# Side-chain changes in a nanobody against a Cytophagales HPt domain

Target, an HPt domain-containing protein from Cytophagales: MQQSLDLTYLKTLMSEDENLVNRFLTIFKTQCPQQLEELRTHLLNEDWASLSTVAHSMKTQFTYLSVESLAAQAIEIETLADEGNTDIISDKIASFEKGCRSLLASVP

Starting nanobody: QVQLQESGGGLVQAGGSLRLSCKASGISLDDYMVTWYRQAPGKERELVALIVNEKLPVTVDSVKGRFTISRDNVQNTVYLEMNNLKPEDTAVYYCNAISAATGRQYWGQGTQVTVSS

Predicted structure:
Amino acid sequence: MQQSLDLTYLKTLMSEDENLVNRFLTIFKTQCPQQLEELRTHLLNEDWASLSTVAHSMKTQFTYLSVESLAAQAIEIETLADEGNTDIISDKIASFEKGCRSLLASVP
Amino acid sequence: QVQLQESGGGLVQAGGSLRLSCKASGISLDDYMVTWYRQAPGKERELVALIVNEKLPVTVDSVKGRFTISRDNVQNTVYLEMNNLKPEDTAVYYCNAISAATGRQYWGQGTQVTVSS
């Protein structure tokens, strides 16, 4: 699995509070699938502004989770939506969703 | 020049409510994790709540169910809604913003919250 969680940065940001880290991860596990559904819905509706907003939010959360590859994919999706370069965005979202679901399966 | 301006502190009786605000200028909070810290007299500064985006607000266990953190990107402001306040919540509350991309941090000046028994 290419996307393992390294929680070192998140723990530093949360003052080494294990309960806070676990609470963050619990919320993330619930919200990330819902964000993926929002991306798909906005894609189907061709709502590029809303799609870009969701991708932006997902970029920030993966950056704090130190998952560089998923953060980069979220940046790419955000950029494609913002620039109106939408020919390949469906394929990028499909790959991104696969990566996110793989990561979610590895979160304790 | 980046500024975080806290407001909403004050004196309140136990069981009461306050809403703190942290308004930013010079940055868009949409790109920042915003954290509320507090420091009681003679104690170390401690993290209370943080928000990464509107889907990921998190609070520490000691304030869970009583405090809610939220963000309004149009107003470029983060809020801490504090309910059922207790004397042990008495502290100076500080707003902190840290950039995901660079790690750069900004701090507000602090706002005093005093909860009388």

The site is mostly helical. On the target, L13, M14, L20, F24, I27, F28 and Y64 provide hydrophobic surface, alongside polar residues such as R23, E38, H56, S57 and Q61.

Nothing here is measured: structures and binding effects are all computational predictions. Numbering is sequential along each chain, with no antibody scheme. Each mutant changes one binder residue in the best design so far, which I call the template.

## 1. I to V at position 98

I98, in CDR3, packs against target L13 and makes a backbone hydrogen bond to target Y64. Following the change to valine, the complex is predicted to be more stable, so this mutant becomes the template.

V98 keeps both contacts, while binder L50 loses touch with target F24. The smaller side chain may fit more comfortably, but the contacts don't explain the gain.

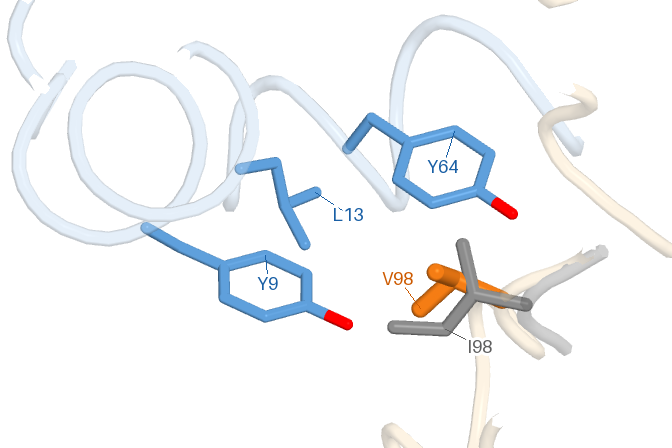
I to V at position 98 near target Y9, L13 and Y64, with the old side chain gray, the new one orange and target residues blue. The close-ups each come from a single predicted structure, whose polar contacts are dashed; some don't hold up in repeat predictions, and the text doesn't count them.

## 2. T to Y at position 59

T59, in CDR2, hydrogen bonds to target R23 through its backbone. The predicted binding call for tyrosine is a large loss.

That bond survives, but binder L56 loses contact with target F28. The bulky ring may disturb how the loop sits.

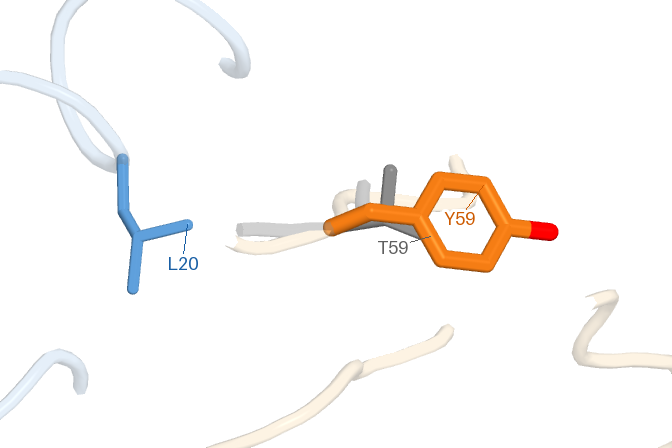
T to Y at position 59, with target L20.

## 3. V to W at position 52

V52, in CDR2, nestles against target F24, Q61 and Y64. Carrying tryptophan, the binder is predicted to bind far more weakly than the template.

No reliable bound arrangement emerges. A space that suits valine probably cannot hold a double ring.

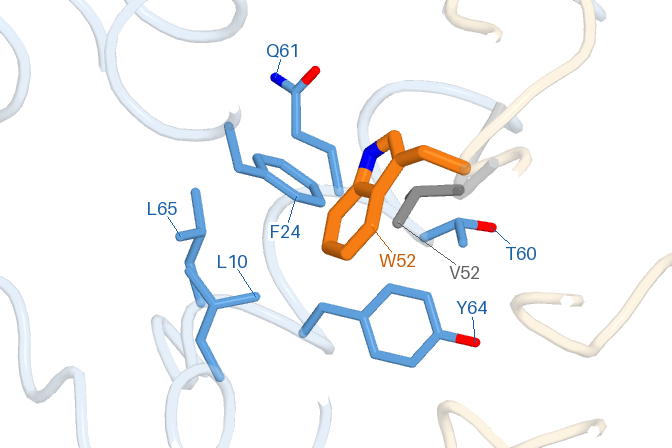
V to W at position 52, among target F24, T60, Q61 and Y64.

## 4. L to V at position 56

L56, in CDR2, contacts target F24, I27, F28 and Q61. With valine here, the modelled complex is much less stable.

The binder's placement becomes uncertain. Valine is hydrophobic too, but it is shorter and branches earlier, so it likely cannot fill this patch.

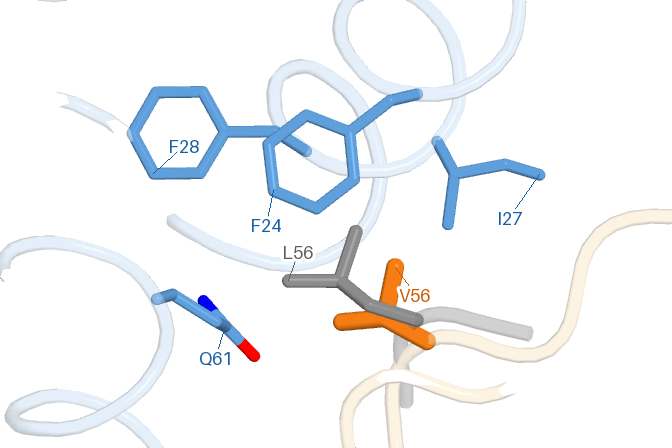
L to V at position 56, facing target F24, I27, F28 and Q61.

## 5. D to Q at position 30

D30, in CDR1, rests against target H56 and bonds to it through its backbone. For glutamine, the computed call is essentially no change, and the template stays.

Q30 still touches H56 but drops the hydrogen bond, suggesting that neither that bond nor the negative charge is critical.

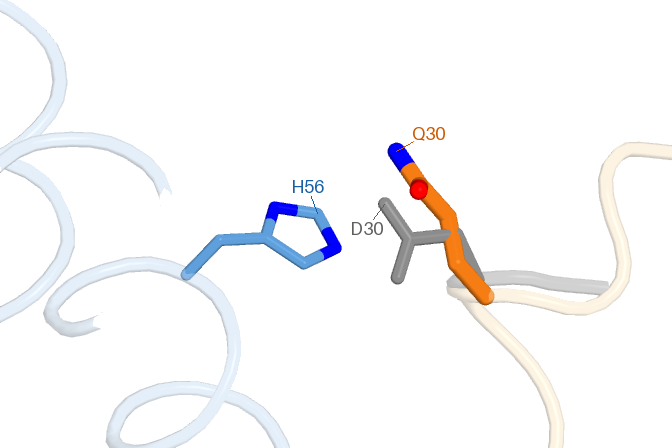
D to Q at position 30, beside target H56.

## 6. E to T at position 54

E54, in CDR2, hydrogen bonds to target S57. With threonine in its place, predicted binding is badly impaired.

T54 makes no consistent contact with the target. Its hydroxyl can form hydrogen bonds, but probably falls short of S57.

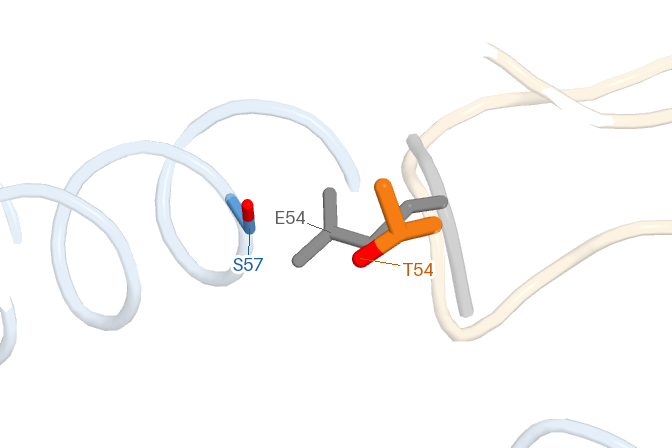
E to T at position 54, with target S57.

## 7. E to D at position 54

Aspartate keeps the charge of E54, the partner of target S57, but is one carbon shorter. Following this change, the complex is expected to be far less stable.

D54 also lacks a lasting contact. Binder D30 loses its bond to target H56, and binder K55 its contact with target Q35. Both shorter replacements fare poorly, which suggests that reach matters and charge alone is not enough.

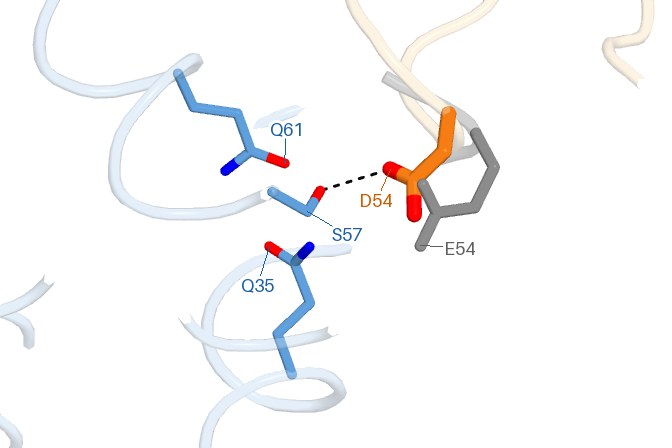
E to D at position 54, near target Q35, S57 and Q61.

## 8. L to N at position 50

L50, in CDR2, lies against target M14. The call for asparagine is a steep loss in predicted binding.

N50 only grazes M14. An amide is similar to leucine in size, but is likely a poor partner for a greasy methionine.

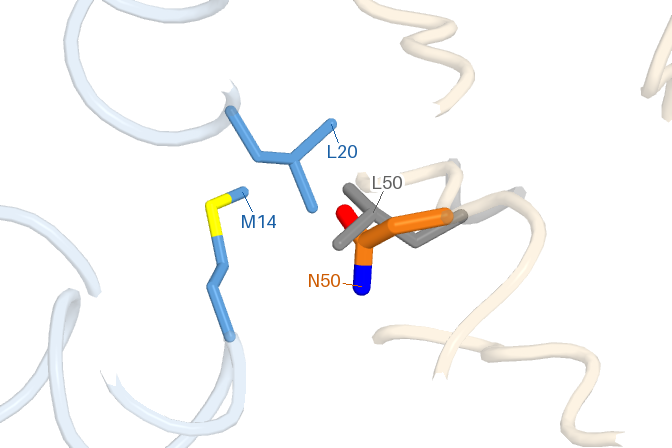
L to N at position 50, with target M14 and L20.

## 9. N to Q at position 53

N53, in CDR2, touches target S57 and hydrogen bonds to its backbone and to target Q61. Carrying glutamine, the binder is predicted to be much weaker than the template.

Q53 still touches S57 but makes neither bond. Contacts reshuffle elsewhere: binder V58, for example, trades target L20 for I27. The extra carbon probably pushes the amide out of register and shifts the binder.

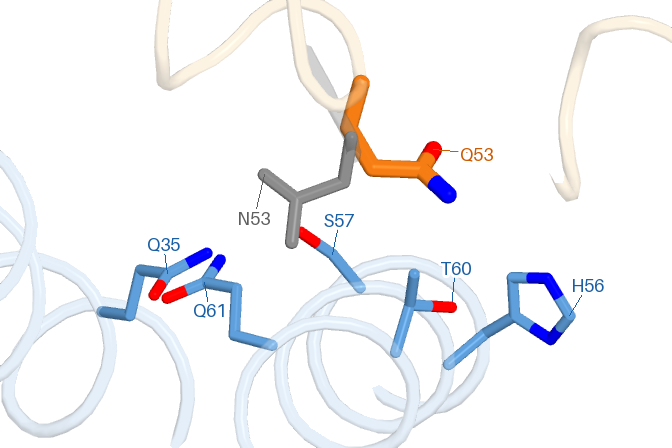
N to Q at position 53, near target H56, S57, T60 and Q61.

## 10. K to L at position 55

K55, in CDR2, runs along target Q31 and Q35 and forms a salt bridge with target E38. After the change to leucine, the computed complex is far less stable.

This mutant has no dependable binding pose. Leucine cannot pair with E38, and presumably suits these polar surroundings poorly.

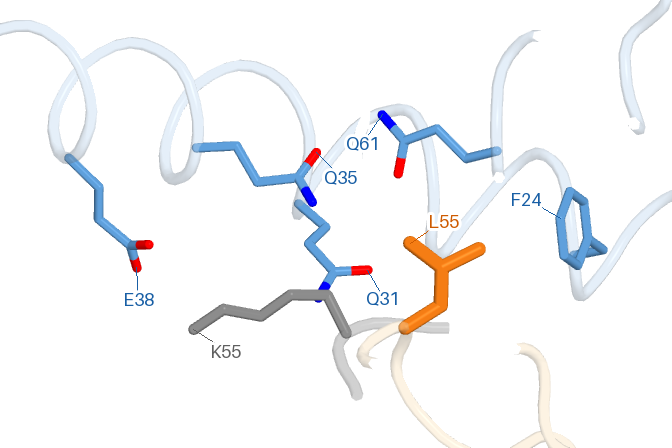
K to L at position 55, with target Q31, Q35 and E38.

## 11. A to M at position 100

A100, in CDR3, sits against target T63 and Y64, with a backbone hydrogen bond to Y64. The predicted call for methionine is a heavy loss.

The binder cannot be placed with confidence. With the backbone this close to the target, there is probably little room beyond a methyl group.

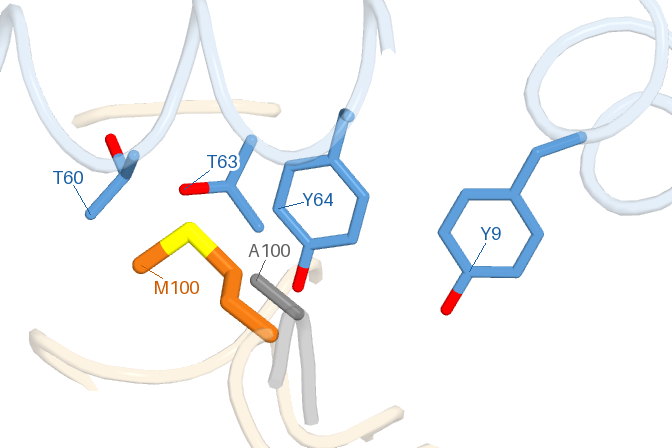
A to M at position 100, laid onto the template's pose, near target Y9, T60, T63 and Y64.

## 12. M to L at position 33

M33, in CDR1, contacts target L13 and Y64, and its backbone bonds to Y64. Carrying leucine, the binder is impaired in predicted binding relative to the template.

All those contacts persist, so they don't account for the drop. Perhaps flexible, unbranched methionine fits the space more closely.

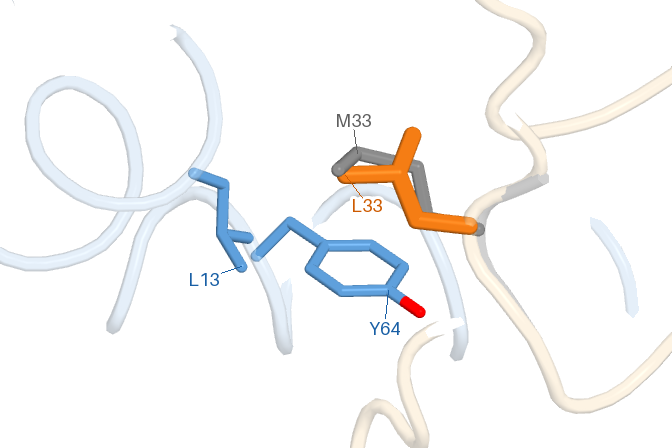
M to L at position 33, against target L13 and Y64.

## 13. T to W at position 59

Tryptophan replaces T59, whose backbone bonds to target R23. The resulting complex is predicted to be much less stable.

As with tyrosine, the bond holds while a neighbor loses contact, this time binder V58 with target L20. Large aromatics here appear to unsettle the adjacent hydrophobic packing.

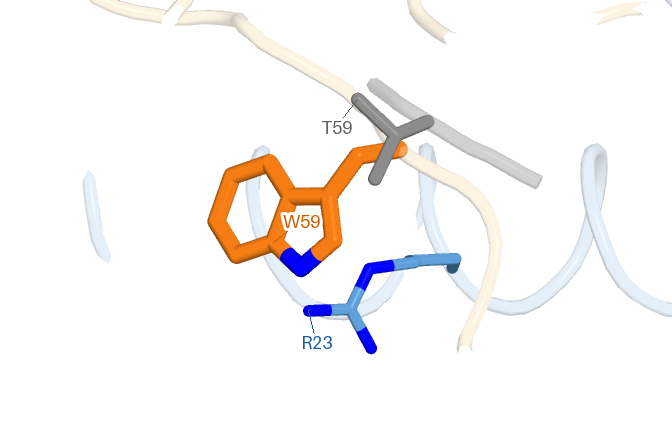
T to W at position 59, with target R23.

## 14. G to R at position 103

G103, in CDR3, hardly brushes target Y9. The computed binding call for arginine is a gain, and this mutant is the new template.

R103 now packs against Y9. A long side chain with a flat, charged tip suits an aromatic ring, so this added contact is the likely reason.

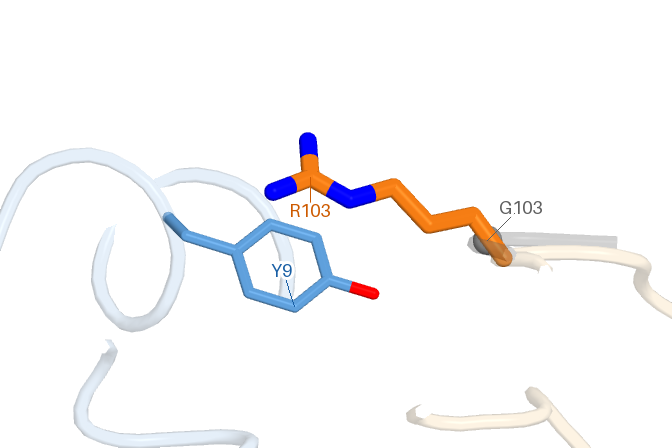
G to R at position 103, beside target Y9.

## 15. V to F at position 34

V34, in CDR1, has no persistent contact with the target. With phenylalanine, predicted binding improves over the template, and the change is carried forward.

F34 makes no regular contact either. Binder V52 actually loses target T60, and binder N53 loses its packing and bond with target S57. The contacts leave the gain unexplained, though better packing inside the nanobody is one possibility.

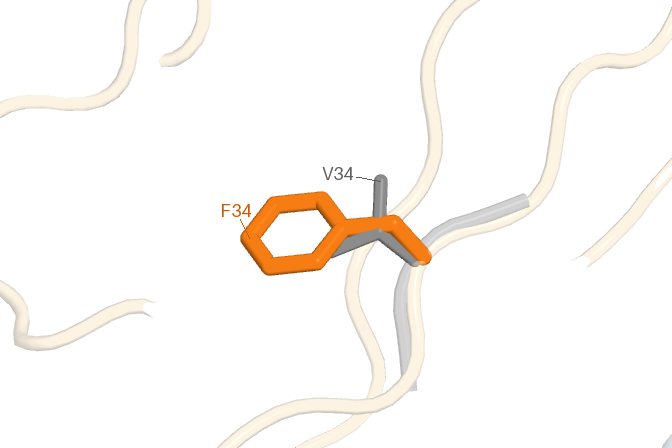
V to F at position 34, with no target residue close enough to draw.

## 16. Y to W at position 32

Y32, in CDR1, only skims target Y64. Following the change to tryptophan, the modelled complex is far less stable.

W32 is just as marginal a contact, and binder D30 gains a backbone bond to target T60. The larger ring might distort CDR1, but the contacts give no clear cause.

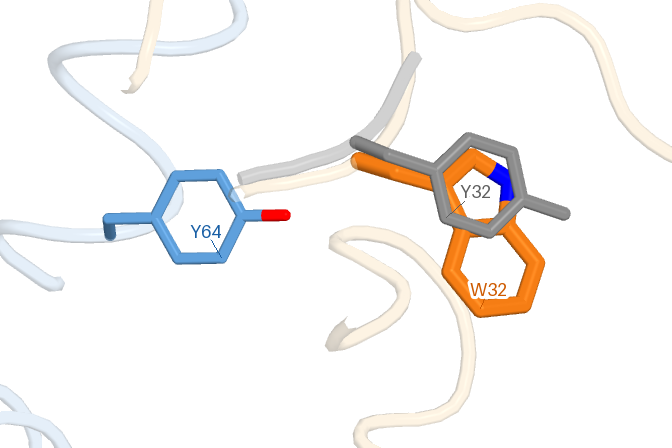
Y to W at position 32, near target Y64.

## What this target wants

The best design is mutant 15, which combines V98, R103 and F34. It has a confidently modelled interface and is predicted to bind far better than the starting nanobody.

Final sequence: QVQLQESGGGLVQAGGSLRLSCKASGISLDDYMFTWYRQAPGKERELVALIVNEKLPVTVDSVKGRFTISRDNVQNTVYLEMNNLKPEDTAVYYCNAVSAATRRQYWGQGTQVTVSS

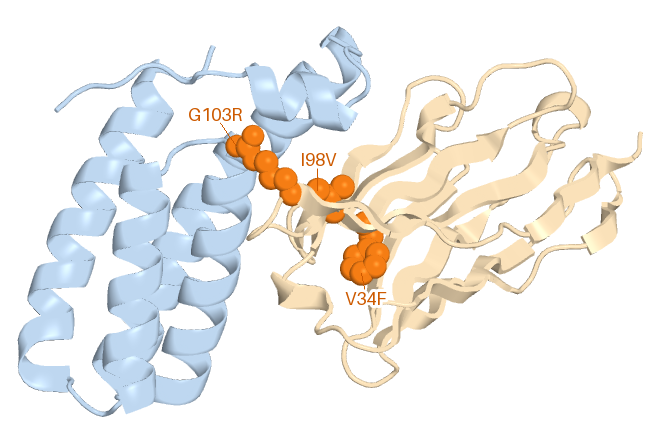
The final complex, with the target pale blue, the binder pale orange and the changed side chains as orange spheres.

The predictions favor closely sized hydrophobic side chains in CDR2: binder L50 on target M14, and binder V52 and L56 around target F24. Binder L47, V58 and V60 extend this surface over target L20. Binder M33, V98 and A100 all bond to target Y64 through their backbones, with methionine, valine and alanine preferred over the alternatives tried.

Among polar residues, the predictions favor binder N53 for target Q61, binder K55 for target E38 and binder R103 for target Y9. Glutamate is preferred at binder position 54, although its bond to S57 is not a steady feature of the final model. Position 30 tolerates glutamine, and position 34 favors phenylalanine despite lying off the interface.

In the binder, they argue against extra bulk at 32, 52, 59 and 100, shorter side chains at 54 and 56, a longer one at 53, a polar one at 50 and a hydrophobic one at 55.